Target, a Mov34/MPN/PAD-1 family protein from Pontibacillus halophilus: MVDHCKEVKPLEGCGLLFGKGEVITTVIPMVNENHSPVSFSIRSEALEAVMKERMVRGEQWLGVFHSHPTAPAIPSETDRLMMDDESLCYIIVSLALRQPDVRGYVTEGSQLVPARITLQPKESLS

Starting nanobody, numbered sequentially along its chain: EVQLVESGGGLVQAGDSLRLSCTASGRIFAGDEIAWFRQAPGKEREFVSVIKWYNGRTDYADSVRGRFSISADSAKNTVYLQMNSLKPEDTAVYYCAVRDKWSPYLNTPGEDVSHWGQGTQVTVSS

Computed backbone of the complex, before any changes:
């Protein structure tokens, strides 16, 4: 996750989070189709292919991650307004400081709130 | 290749309701976003509403929020736009569109649309 975001800097890095329940076991870096330091998108066909592959392995889509190359790991105003899918968790990776800062969030009602997100990686695909 | 066919347009009076349909031929991926745009004579095409295929989440332009409702019937590969409390300002050709990128952001610029429908005319007389 962090290595992918560092590699694509100054562009926003992104990817998918899979696992079971509230435990993330698989992190899949994805290409940011926006080619932007402040927003991201993922090809829908590529997203579906990964979803099908993980479903065969008994995993579900738990969330997404994206990076802030120069900002803290705090949701921007845009992030707060647009990341409202209560079925997903959101991980923000800040590269603003020498040591990366990784923070988790979930949506409650119309607000993103901090969340403790458990990462127990079995594999990391890149 | 997906093809989109709109229907349901017509001439109505201010205050009336109208329902548009958009039927897709071909495959729609879970990560796809289906949107409605409109173009009035002499104006640029503008965003109206969007629905995400994988979970049914929706968004609307401020000018139609509270009056228009987008929904999907995945079994029929069809997206609907219910338009209530119509105003003369809603007069336009309405286009169905598919974006082949998933994003937590609900902005679907016309430049990112992968396929457009042919359009259906909606005319609201005062």

All structures and binding effects described here were computed, not measured.

## Round 1: CDR1 and CDR2

The predicted effect of F29Y/K52R was neutral, so the starting design remained the current lead. In the binder's CDR1, Y29 lay against the target's helical residues S44, E45 and E48, just as phenylalanine had. Neither lysine nor arginine at binder position 52, in CDR2, made a steady contact.

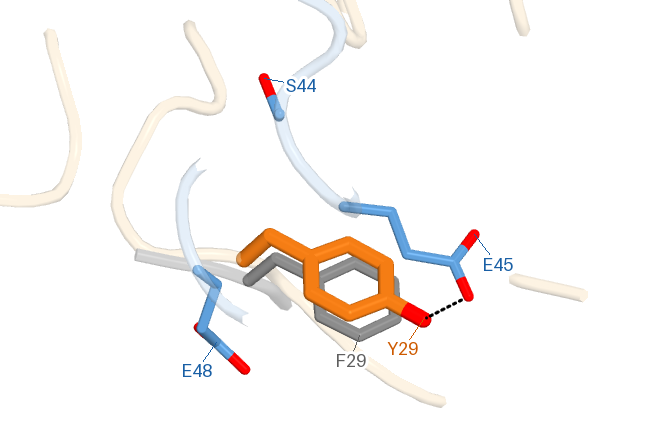
F29Y beside target S44, E45 and E48, with the old side chain in gray, the new one in orange and target residues in blue. In every panel, a dashed line is a polar contact in that particular model; only those that persist from model to model count as bonds in the text.

## Round 2: All three loops

F29Y/N55D/S103T/Y105K had a strongly negative predicted effect, and no reliable bound structure emerged. Binder N55 had hydrogen-bonded to target D85, while S103 had rested on target S41 and Y105 on target T78 and M82. An aspartate facing D85 could have been repelled, but the four mutations shared the result.

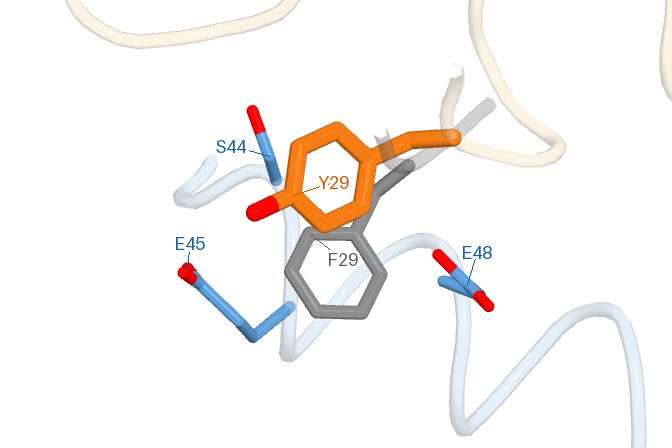
F29Y with target S44, E45 and E48.

## Round 3: Charged to nonpolar

For D32I/R57V/D59P/L106F, the predicted effect was strongly negative, leaving the binder's placement uncertain. Isoleucine could not reproduce binder D32's hydrogen bond to target S44, nor could valine replace R57's salt bridge to target D84. Those losses were the likelier causes, since binder D59 had no steady contact and L106 only grazed target M82, although proline might also have strained CDR2.

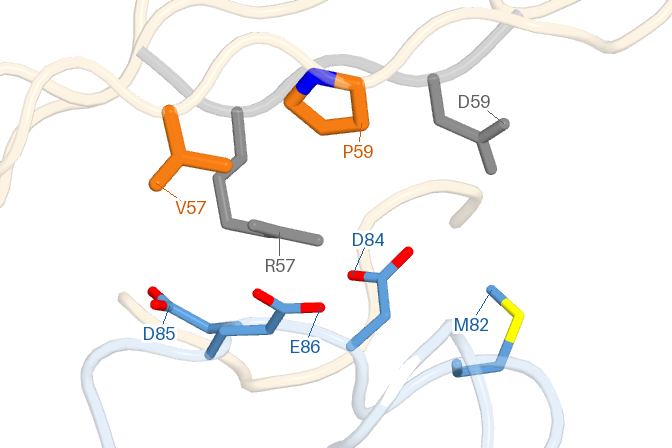
R57V and D59P near target M82, D84, D85 and E86.

## Round 4: Consecutive CDR3 residues

D59W/K101P/W102F/S103G was strongly negative in its predicted effect, with no dependable model of the complex. Binder K101 and S103 had both leaned on target S41. Between them, W102 had bonded backbone to backbone with target I42 and filled a hydrophobic site lined by I42, L47, W61, V64 and L88. A smaller ring, a rigid proline or a flexible glycine could each have unsettled this stretch.

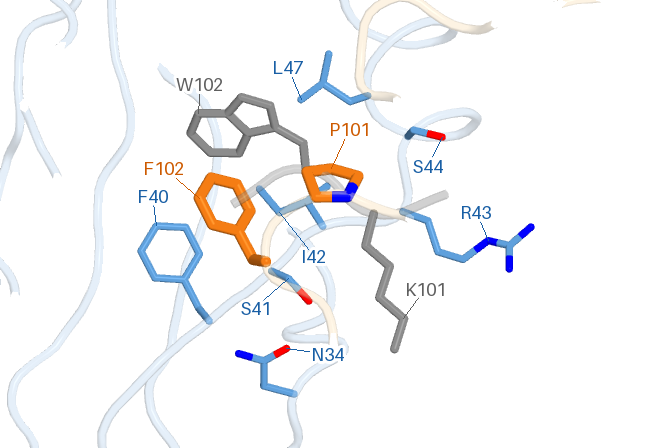
W102F and K101P, laid onto the earlier design's pose, with target N34, F40, S41, I42, R43, S44 and L47.

## Round 5: Leucine at 102

W102L alone produced a strongly negative predicted effect, and the binder could no longer be placed with confidence. Leucine kept the hydrophobic character but lacked the broad indole ring that had stretched across target I42, L47, W61, V64 and L88. The site apparently needed size and shape as well.

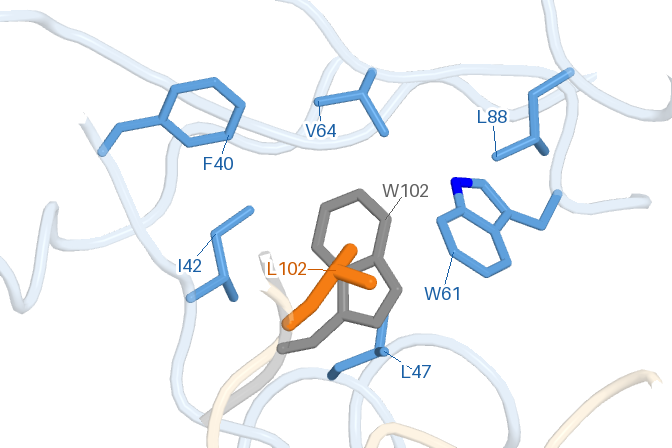
W102L among target F40, I42, L47, W61, V64 and L88.

## Round 6: Charges in CDR3

The predicted effect of F29Y/Y105R/P109D/E111R was positive, and this variant became the current lead. Binder Y105 had simply rested on target T78 and M82. R105 hydrogen-bonded to the backbone of target L81, paired its own backbone with that of M82, and lay along M82 and D84. Arginine's long stem and charged tip plausibly suited this meeting of hydrophobic and acidic surfaces.

Binder Y29 kept the same neighbors, and positions 109 and 111 made no steady contact. Elsewhere, binder R57 gained a salt bridge to target D85 as N55 lost its bond there, and P104 reached target Y90. R105 was the most visible explanation, but it was not tested alone.

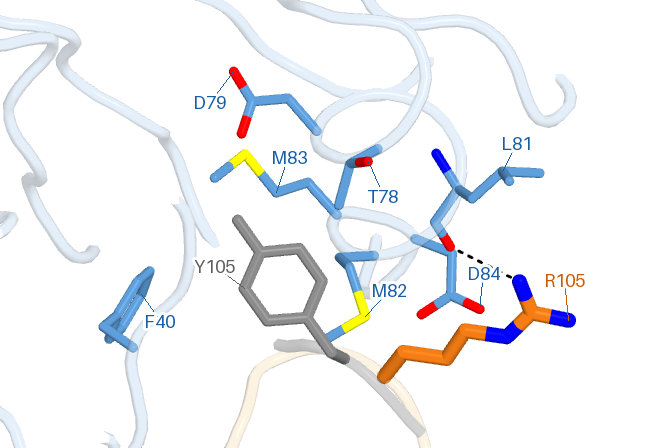
Y105R with target F40, T78, D79, L81, M82, M83 and D84.

## Round 7: Conservative exchanges

Y29F/A30S/D100E/D109N gave a negative predicted effect. The mutated sites explained little: binder F29 kept its neighbors, S30 added a hydrogen bond to target E48, E100 retained the backbone bonds to target S44, and N109 had no steady partner. The cost may have been indirect, as binder W102 lost its packing against target I42 and P104 slipped from target Y90.

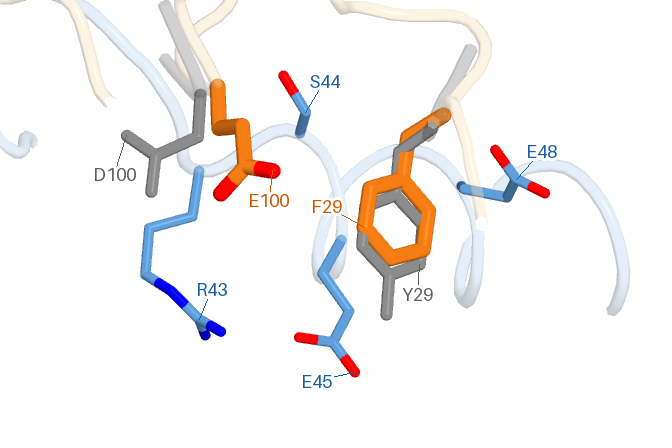
Y29F and D100E beside target R43, S44, E45 and E48.

## Round 8: Two arginines

With R57L/R99K, the predicted effect was negative. Binder R57 had formed salt bridges with both D84 and D85 in an acidic target loop, whereas leucine could only rest against D84. Binder position 99 gave up no more than a light touch on target S41 and S44, so the missing charge at 57 seemed the main cause.

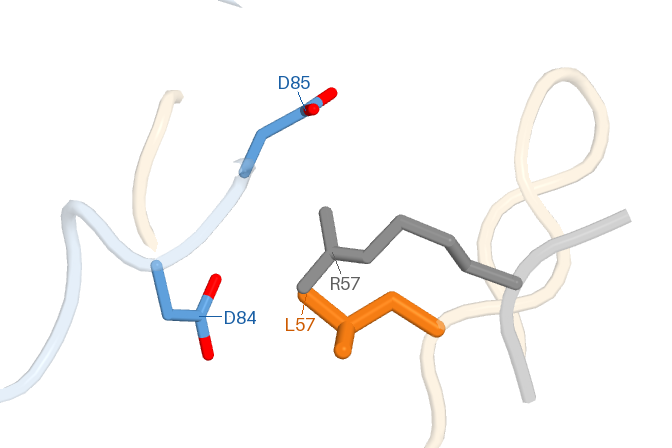
R57L facing target D84 and D85.

## Round 9: Positions 54 and 99

Y54E/R99N came out neutral in its predicted effect, and the current lead was kept. Binder E54 still lay against target W61, but the tyrosine's hydrogen bond to target D85 gave way to two negative charges close together. N99 made no steady contact. The contacts did not explain why the like charges were tolerated.

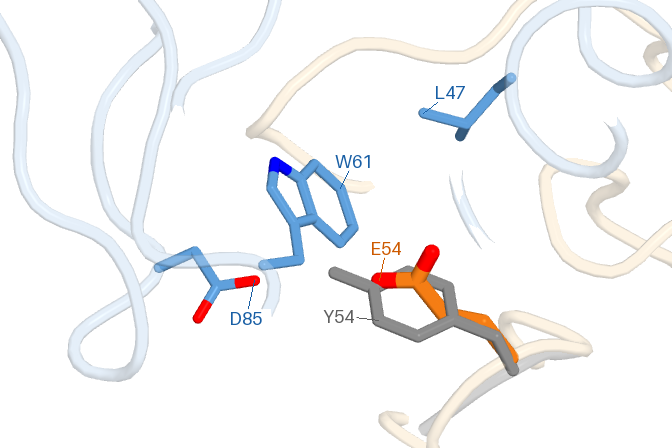
Y54E with target L47, W61 and D85.

## Round 10: Two aspartates

D32R/D100Y had a strongly negative predicted effect. Binder D32 had hydrogen-bonded to target S44 through both side chain and backbone, while arginine hardly reached it. Nearby, binder R27 lost its salt bridge to target E48, and Y29 left target S44 and E45. Because Y100 kept its backbone bonds to S44, disruption of CDR1 by the long arginine was the more plausible reading.

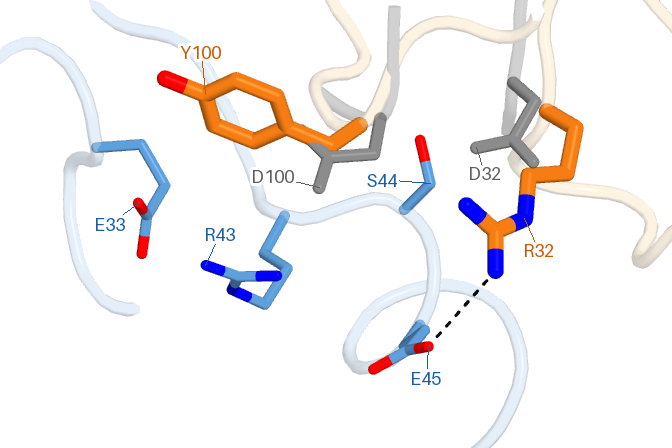
D100Y and D32R near target E33, R43, S44 and E45.

## Round 11: Charged to small

The predicted effect of R27G/G31N/D32S/R57S was strongly negative, and no credible binding arrangement was found. The mutations removed binder R27's salt bridge to target E48 and R57's bridges to target D84 and D85. They also altered both CDR1 residues that had hydrogen-bonded to target S44. With so many polar contacts affected, no single loss could be blamed.

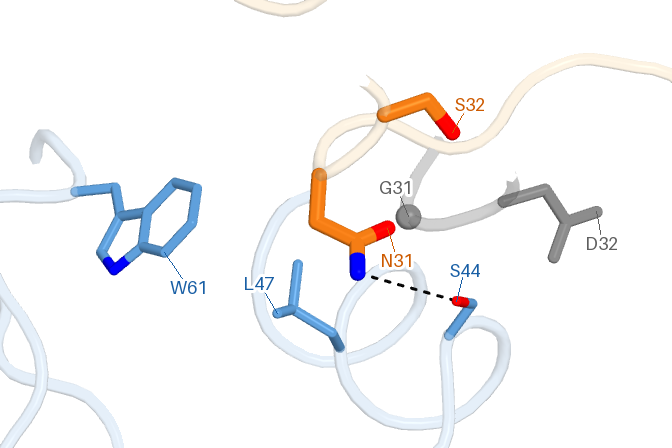
G31N and D32S with target S44, L47 and W61.

## Round 12: Positions 30 and 102

For A30K/W102Y, the predicted effect was negative. Binder Y102 preserved the backbone bond to target I42 and still covered L47 and W61, but no longer packed against I42, V64 or L88. The smaller, more polar ring seemed to fill only part of the site. Binder K30 kept its backbone bond to target E48, yet lost alanine's packing there and formed no salt bridge.

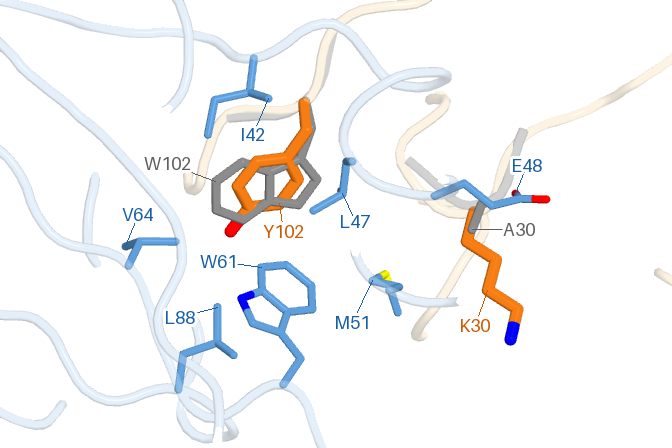
W102Y and A30K with target I42, L47, E48, M51, W61, V64 and L88.

## Round 13: One CDR1 and three CDR3 sites

Y29W/R99L/P104T/R105G proved negative in its predicted effect. Binder W29 kept the tyrosine's neighbors, and L99 only brushed target S44. T104 stayed on target F40 and M83 but traded Y90 for M82. G105 retained the backbone pairing with target M82, losing arginine's bond to L81 and its packing on M82 and D84. That thinner coverage probably contributed, as may the loss of binder R57's bridge to target D85.

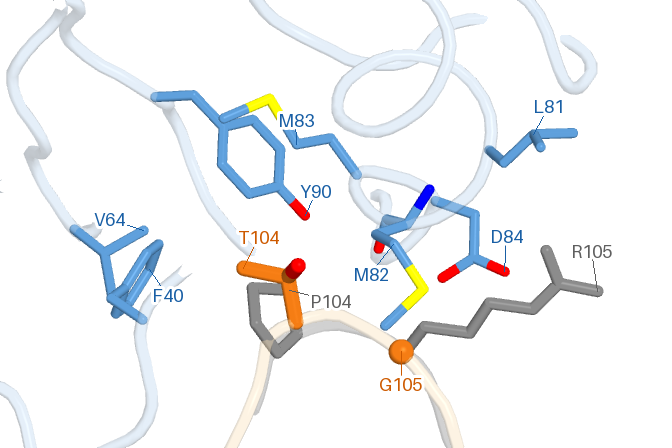
P104T and R105G with target F40, V64, L81, M82, M83, D84 and Y90.

## Round 14: Valine at 102

On its own, W102V had a strongly negative predicted effect, and the model settled on no trustworthy complex. Short, branched valine was presumably unable to span the target's hydrophobic site from I42 to L88. As with leucine, a single mutation isolated the importance of the binder's tryptophan.

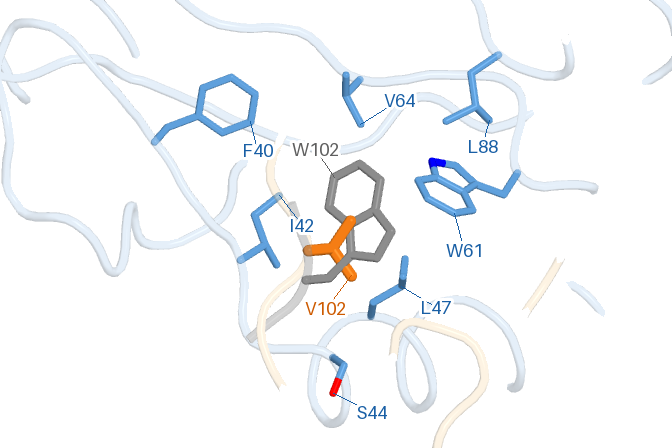
W102V among target F40, I42, S44, L47, W61, V64 and L88.

## Round 15: Positions 99 and 103

R99F/S103T had a positive predicted effect and was carried forward as the current lead. Binder S103 had only skimmed the target, whereas T103 packed against target S41 and M82, plausibly helped by its extra methyl group. Binder W102 also reached target F40, while Y54 lost its bond to target D85. F99 made no steady contact, though it could have helped shape the loop. Threonine had also appeared in round 2, among different mutations, so its own share remained uncertain.

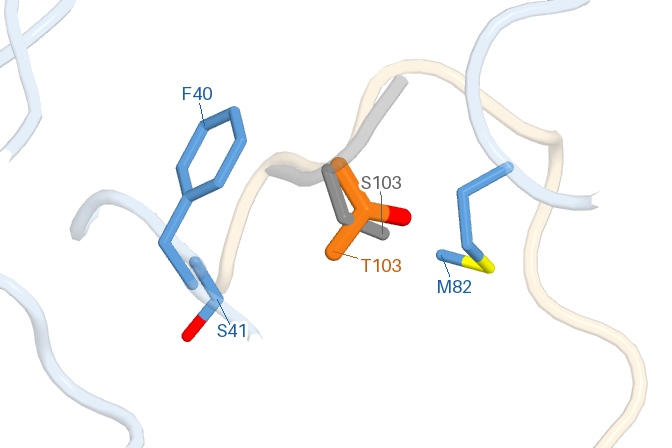
S103T beside target F40, S41 and M82.

## Round 16: Positions 32 and 100

The predicted effect was negative for D32E/D100Y. Binder E32 kept the charge but merely rested on target S44, without aspartate's hydrogen bond. Y100 again preserved the backbone bonds to S44. The extra methylene at 32 may have spoiled the bonding geometry, although the tyrosine's contribution could not be separated.

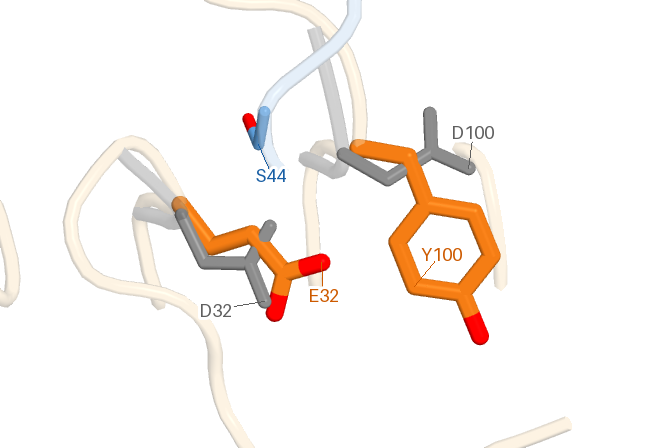
D100Y and D32E around target S44.

## Round 17: CDR2 and the middle of CDR3

N55Y/D100R/K101M/W102V was strongly negative in its predicted effect. Binder Y55, replacing an asparagine that scarcely met the target, bonded to the backbone of target W61 and packed on W61, S87 and L88. R100 kept its bonds to target S44, and M101 added target R43 to the existing contact with E33. However, V102 no longer reached target F40, L47, V64 or L88, and binder R57 lost its bridge to target D84. The new contacts apparently could not offset these losses.

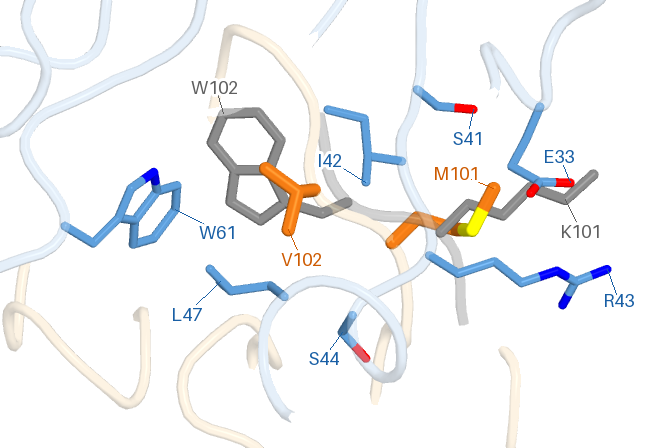
W102V and K101M with target E33, S41, I42, R43, S44, L47 and W61.

## Round 18: Arginine at 52

K52R alone gave a positive predicted effect and became the current lead. Binder K52 had made no steady contact, but R52 formed a salt bridge with target D85, joining R57 at the acidic loop. Binder W102 lost its contact with target F40. Arginine's longer reach and broad charged group probably made the bridge possible. The same mutation had made no steady contact in round 1, so its value seemed to depend on the surrounding design.

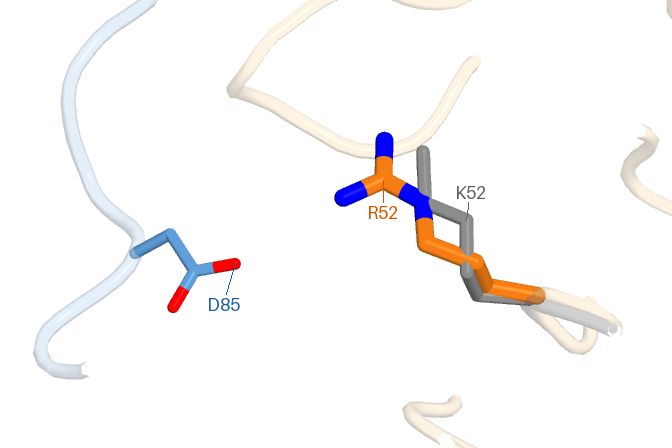
K52R facing target D85.

## What the predictions favored

The best design overall carried F29Y/K52R/R99F/S103T/Y105R/P109D/E111R. It had a confidently modelled interface and a large predicted advantage over the start.

Final sequence: EVQLVESGGGLVQAGDSLRLSCTASGRIYAGDEIAWFRQAPGKEREFVSVIRWYNGRTDYADSVRGRFSISADSAKNTVYLQMNSLKPEDTAVYYCAVFDKWTPRLNTDGRDVSHWGQGTQVTVSS

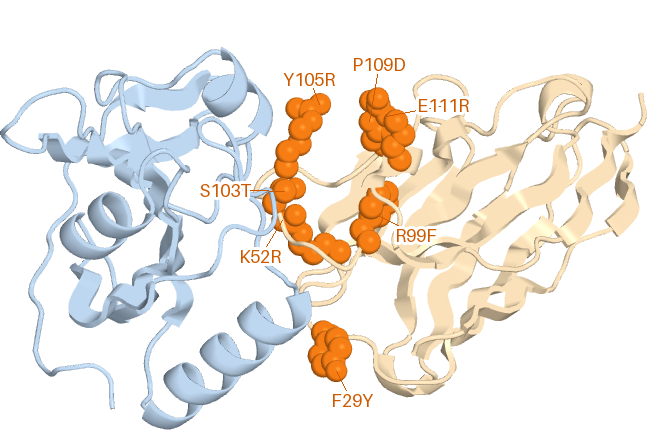
The whole final complex, with the target in pale blue, the binder in pale orange and side chains that differ from the start as orange spheres.

Above all, the predictions favored tryptophan at binder position 102, filling the target's site of I42, L47, W61, V64 and L88. Backbone hydrogen bonds from binder 100 and 102 to target S44 and I42 accompanied that anchor. Next to it, they favored binder T103 against target S41 and M82, and P104 against target F40, M83 and Y90.

The target's acidic D84 and D85 were best served by arginines at binder 52, 57 and 105, with R105 also engaging target L81 and M82. Along the target helix, the favored CDR1 offered R27 and A30 to E48, an aromatic ring at 29, and a short aspartate at 32 bonded to S44.

The clearest thing to avoid was a smaller side chain at binder 102. Every variant that replaced binder D32 or removed the charge at 57 also fared worse in the predictions, though always alongside other mutations.